The target is a DUF4440 domain-containing protein from Streptomyces.

Target sequence: MCRPAPLEDAVTSDGESQVDTDREPDAVRAAVEGELRLMDPAVRSSRAEVVRLLDPEFTEVGASGRRHTYAEMIAELHDHPGSSVDGPVYEPSDITGVLLAPNLVHLTYETLFDGRRALRSSLWRKQDDHTGWRMYYHQGTPTS

Starting binder sequence: ELFRLRRELREARGDRRRAVRIMRRILRALRREYGDFENEEYERLMREFERVLRRAEREPGVSSEEIVRRQLRVLRYILALIYGL

Every structure and binding outcome here is predicted, and none has been measured.

## Trial 1: F37W and R76A

What do F37W and R76A do to the starting binder?

Prediction: Binding is reduced. W37 meets target A63 and S64, as phenylalanine does. In helix 4, A76 still touches target P81 but loses arginine's contact with P88 and its salt bridge to D114, a plausible cost, though neither replacement is tested alone.

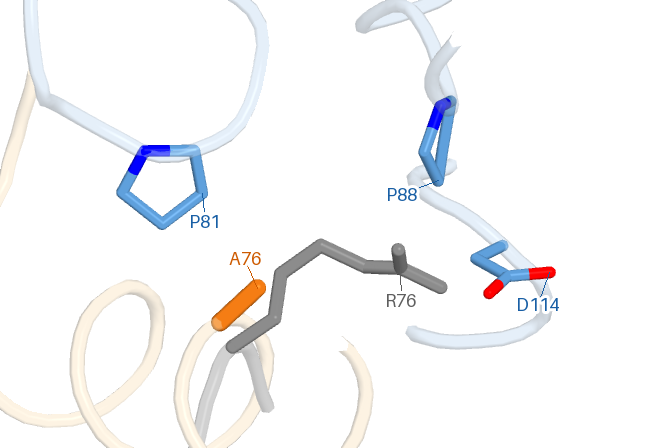
R76A near target P81, P88 and D114, with the old side chain gray, the new one orange and target residues blue. Dashes in these pictures mark polar contacts in a single prediction; the description keeps to bonds found in a majority of the models.

## Trial 2: F37M

How does the loop replacement F37M fare alone?

Prediction: Binding is essentially unchanged. Methionine keeps contact with target S64 and lets go of A63, suggesting that an aromatic ring is optional here. The starting design remains the incumbent.

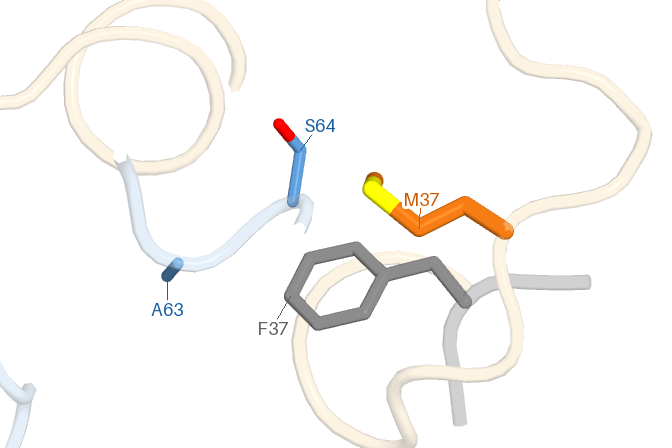
F37M beside target A63 and S64.

## Trial 3: Y83F

What happens when Y83F removes a hydroxyl from the binder's tail?

Prediction: The modelled interface deteriorates. The ring stays against target H68 but trades H80 for E72, M73 and E76. Binder F3 also loses target D79 and H80, so the cost may lie in a wider shift.

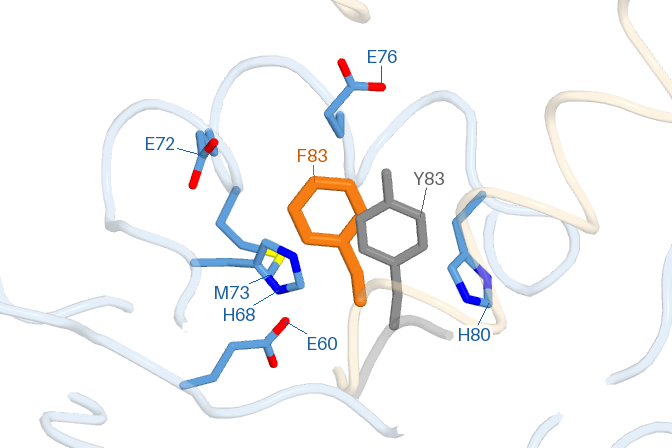
Y83F among target E60, H68, E72, M73, E76 and H80.

## Trial 4: F37W and Y77H

What comes of pairing F37W with Y77H?

Prediction: Binding is improved, and this design becomes the incumbent. W37 retains target A63 and S64. In helix 4, H77 keeps tyrosine's hydrogen bond to target D114 and adds one to R116. Histidine can both donate and accept, which may suit these oppositely charged neighbors, but the credit belongs to the pair of replacements.

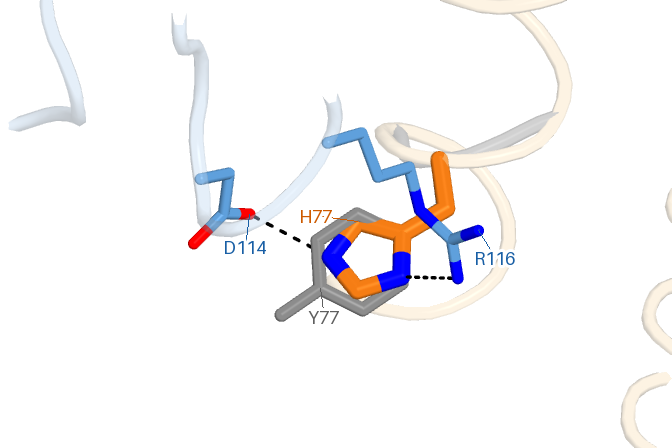
Y77H with target D114 and R116.

## Trial 5: R6T, E33D, Y34W and R76L

How does the incumbent respond to R6T, E33D, Y34W and R76L?

Prediction: Binding is greatly reduced. T6 loses the hydrogen bond to target D79's backbone, and D33 loses a faint contact with R66. W34 still lies against target S64 and R66. L76 preserves the nonpolar contacts but cannot form a salt bridge with target D114. Binder R73 takes up that role, apparently without offsetting the combined losses.

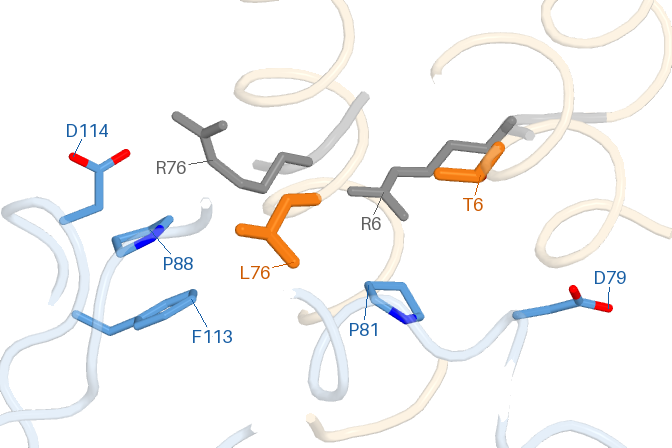
R76L and R6T with target D79, P81, P88, F113 and D114.

## Trial 6: R44Q, L45F, R76L and L85F

What about R44Q, L45F, R76L and L85F in the binder?

Prediction: The modelled interface deteriorates sharply. Q44 removes a positive charge near target R116 and F45 settles against that residue, but L76 again gives up the D114 salt bridge. At the C-terminus, F85 keeps target M135 and H138 while losing F58, M73 and backbone hydrogen bonds to target R44 and E60. The ring may fit poorly where leucine sits.

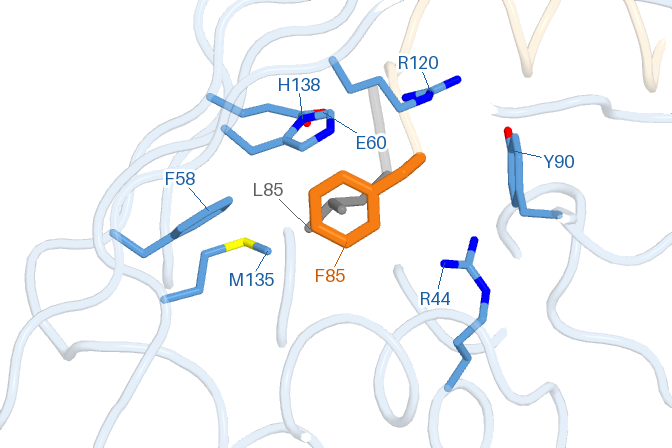
L85F among target R44, F58, E60, Y90, R120, M135 and H138.

## Trial 7: F3R and R7G

What follows from F3R and R7G in helix 1?

Prediction: Binding is much reduced. R3 meets target A75 and E76, leaving phenylalanine's contacts with D79 and H80 behind. G7 loses the salt bridge to target D79, although binder R10 forms one instead. Glycine may also loosen the helix.

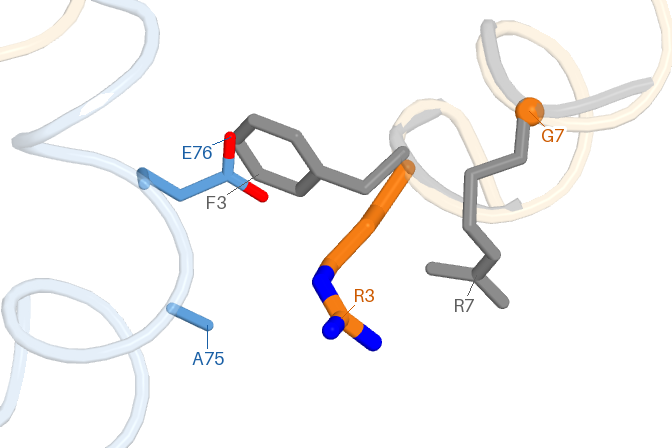
F3R and R7G near target A75 and E76, with the old binder laid onto the new pose.

## Trial 8: V20I and I82F

Do V20I and I82F make a difference?

Prediction: Binding is about the same, and the incumbent stays. Binder position 20 has no lasting hold on the target either way. F82 rests against target S64, whereas isoleucine only grazes G62, A63 and H68. Binder L81 gains backbone hydrogen bonds, but Y34 and A80 lose contacts, perhaps canceling the benefit.

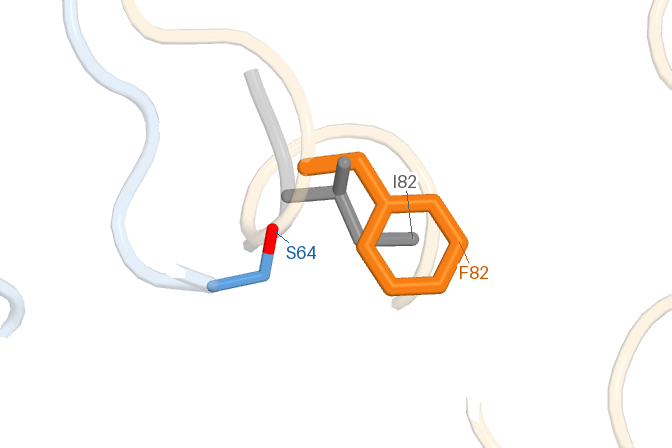
I82F beside target S64.

## Trial 9: F3L

What does F3L do by itself?

Prediction: Binding is effectively unchanged, so the replacement is not kept. Leucine covers the same target residues, E76, D79 and H80, suggesting that a smaller hydrophobic side chain suffices.

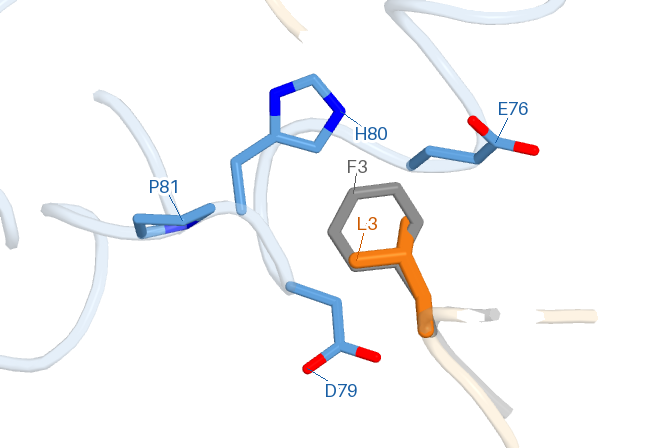
F3L with target E76, D79, H80 and P81.

## Trial 10: Y83F

How does Y83F fare alongside binder W37 and H77?

Prediction: The modelled interface holds level, and Y83 stays. This time phenylalanine keeps both target H68 and H80. The contrast with trial 3 suggests that the hydroxyl's value depends on the surrounding design.

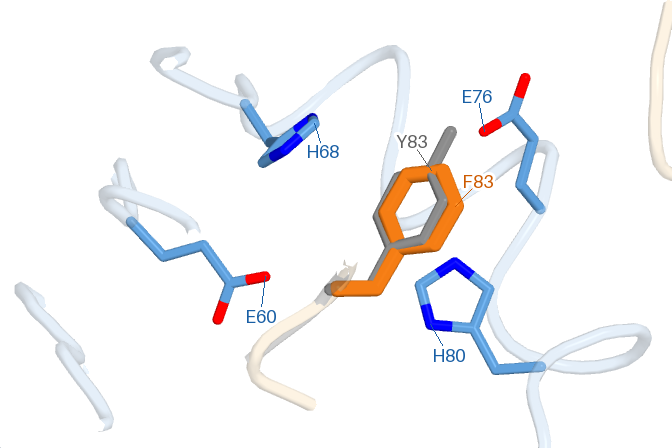
Y83F near target E60, H68, E76 and H80.

## Trial 11: L45M and L85Y

What is the effect of L45M with L85Y?

Prediction: Binding is greatly reduced. M45, like leucine, only brushes target R116. Y85 gains hydrogen bonds to target E35 and H80 but loses F58 and M73, and the backbones of binder residues 84 and 85 both release target E60. As in trial 6, a bulky terminal ring seems to unseat the tail.

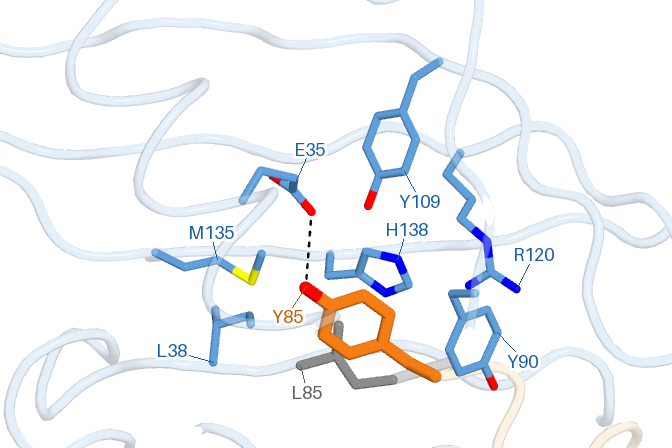
L85Y among target E35, L38, Y90, Y109, R120, M135 and H138.

## Trial 12: R6Y, A80V, L81M and G84Q

Where do R6Y, A80V, L81M and G84Q take the design?

Prediction: The modelled interface improves, giving a new incumbent. Y6 exchanges a hydrogen bond to target D79 for contact with P81, and V80 offers more nonpolar bulk to P81 and F113. M81 leaves target P142 and makes a backbone hydrogen bond with A63. Q84 keeps glycine's backbone bonds to target E60 and R120 while reaching G62 and G140. Closer packing may explain the gain, though no replacement is isolated.

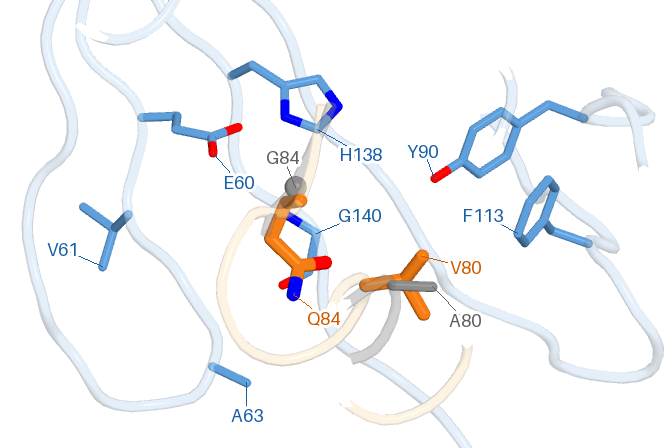
G84Q and A80V with target E60, V61, A63, Y90, F113, H138 and G140.

## Trial 13: R4K, Y34D, R73W and Q84R

What happens with R4K, Y34D, R73W and Q84R?

Prediction: Binding is sharply reduced, and the binder cannot be placed reliably, so its new contacts are unknown. In the incumbent, R4 skims target D79, Y34 lies against S64 and R66, R73 forms a salt bridge with D114, and Q84 sits against G62 and G140. Disturbing any of these could contribute.

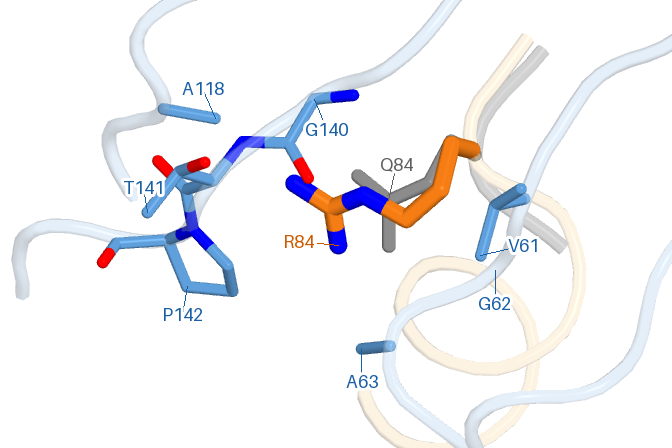
Q84R with target V61, G62, A63, A118, G140, T141 and P142.

## Trial 14: W37F and V80A

What if W37F and V80A restore two starting residues?

Prediction: The modelled interface deteriorates. F37 still meets target A63 and S64, while A80 keeps F113 but loses P81. Binder I82 and Y83 also lose hydrogen bonds to target H68. At least one of the larger side chains appears useful, but the pair cannot be separated.

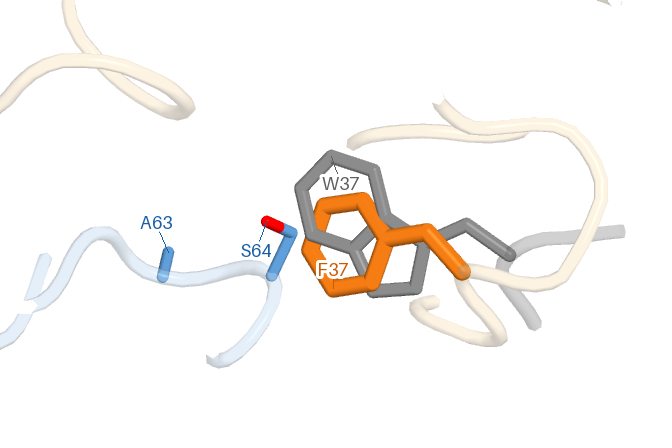
W37F beside target A63 and S64.

## Trial 15: E1R, F3L, E33D and L85H

How do E1R, F3L, E33D and L85H fare together?

Prediction: Binding is reduced. R1 remains marginal near target E76, L3 loses P81, and the shorter D33 loses its salt bridge to R66. H85 keeps the backbone bonds and adds a hydrogen bond to target E60, but leaves F58, M135 and H138. Polar contact may be a poor substitute for leucine's hydrophobic fit.

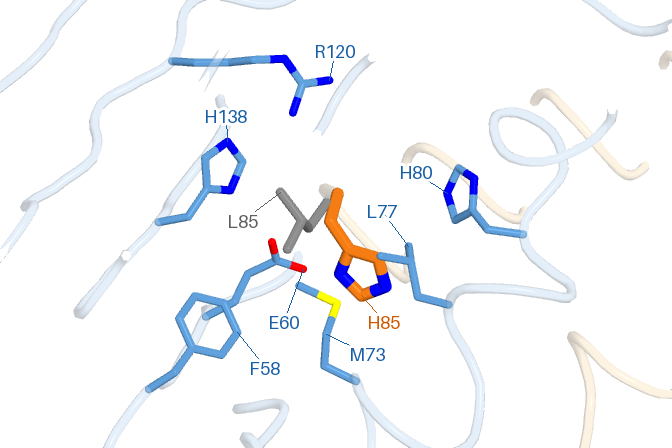
L85H among target F58, E60, M73, L77, H80, R120 and H138.

## Trial 16: F3L

What does F3L alone do to the current incumbent?

Prediction: Binding is improved, and L3 is carried forward. It keeps target E76, D79 and H80 but loses P81. Binder Y83 swaps hydrogen bonds with target H68 and E72 for a backbone bond to H80. These contacts do not clearly explain the gain, and the neutral result in trial 9 points to a dependence on context.

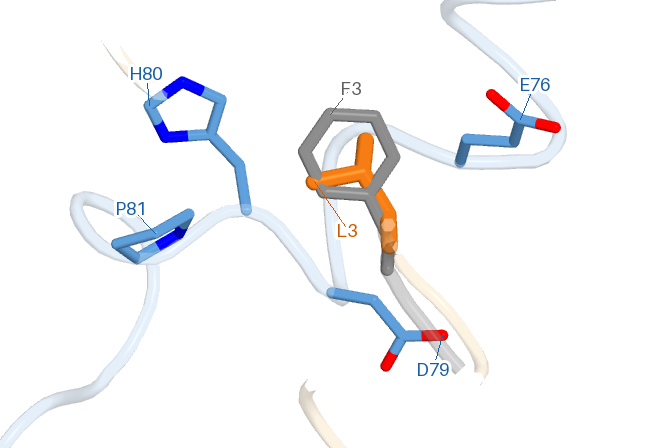
F3L with target E76, D79, H80 and P81.

## Trial 17: E33T, V80Y, Y83S and Q84M

What results from E33T, V80Y, Y83S and Q84M?

Prediction: The modelled interface deteriorates severely. T33 loses its bonds to target R66, Y80 moves from F113 to R116, and S83 retains only glancing contacts. M84 abandons the backbone bonds to target E60 and R120 and lies against H68 and the region from E72 to H80. The tail appears to have been rearranged.

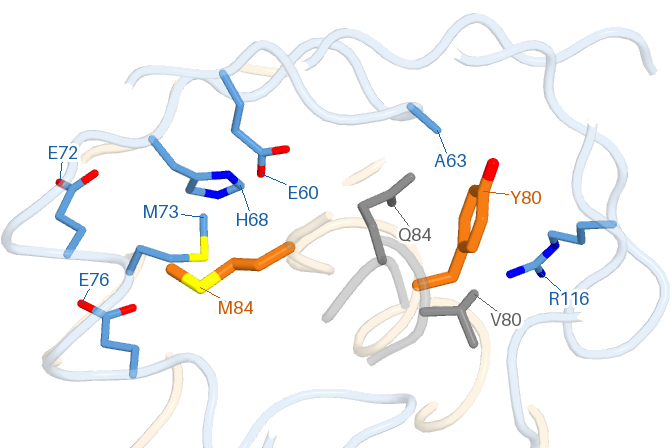
Q84M and V80Y with target E60, A63, H68, E72, M73, E76 and R116, the old binder laid onto the new pose.

## Trial 18: H77R and M81T

What do H77R and M81T do in helix 4?

Prediction: Binding is greatly reduced. R77 loses the hydrogen bond to target D114 and brings positive charge close to R116, where repulsion is plausible. T81 keeps the backbone bond to target A63 but loses methionine's packing there. Either could contribute.

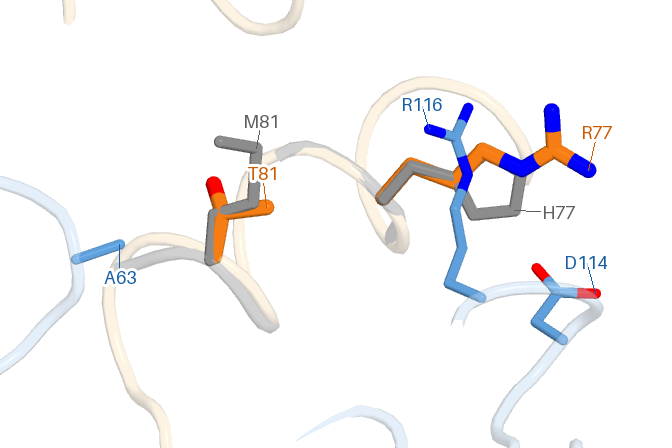
H77R and M81T near target A63, D114 and R116.

## What this target wants

The best design comes from trial 16 and carries F3L, R6Y, F37W, Y77H, A80V, L81M and G84Q. Its interface is confidently modelled, and its predicted binding is greatly improved over the start.

Final binder sequence: ELLRLYRELREARGDRRRAVRIMRRILRALRREYGDWENEEYERLMREFERVLRRAEREPGVSSEEIVRRQLRVLRHILVMIYQL

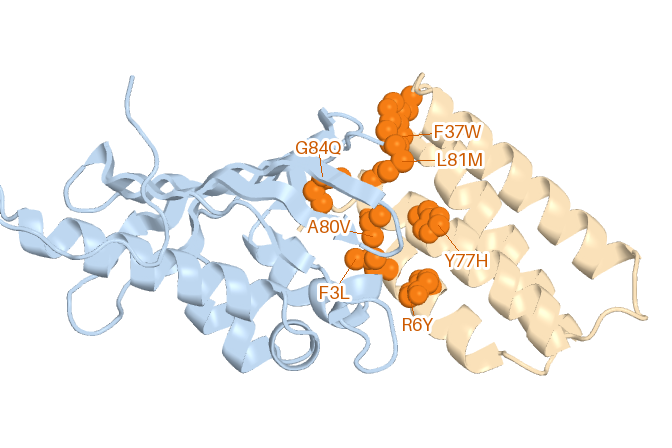
The final complex, with the target pale blue, the binder pale orange and side chains that differ from the start as orange spheres.

The predictions favor a well-seated binder tail: leucine at 85 against target F58, M73, M135 and H138, glutamine at 84 against G62 and G140, and an aromatic ring at 83 beside H68. The tail's backbone hydrogen-bonds to target R44, E60 and R120.

In helix 4, they favor arginine at 76 and histidine at 77 facing target D114, with moderately sized hydrophobic residues at 80 and 81 against F113 and A63. Helix 1 does best with leucine at 3, tyrosine at 6 and arginine at 7, covering the target surface from E76 to P81. Binder E33, Y34 and W37 complete the interface along target A63, S64 and R66.

The modelled results argue against rings at binder position 85, losing the charge at 76, arginine at 77, and replacing both 3 and 7 with arginine and glycine respectively. Most of these preferences come from grouped replacements, and even single ones can change their effect as the surrounding binder changes.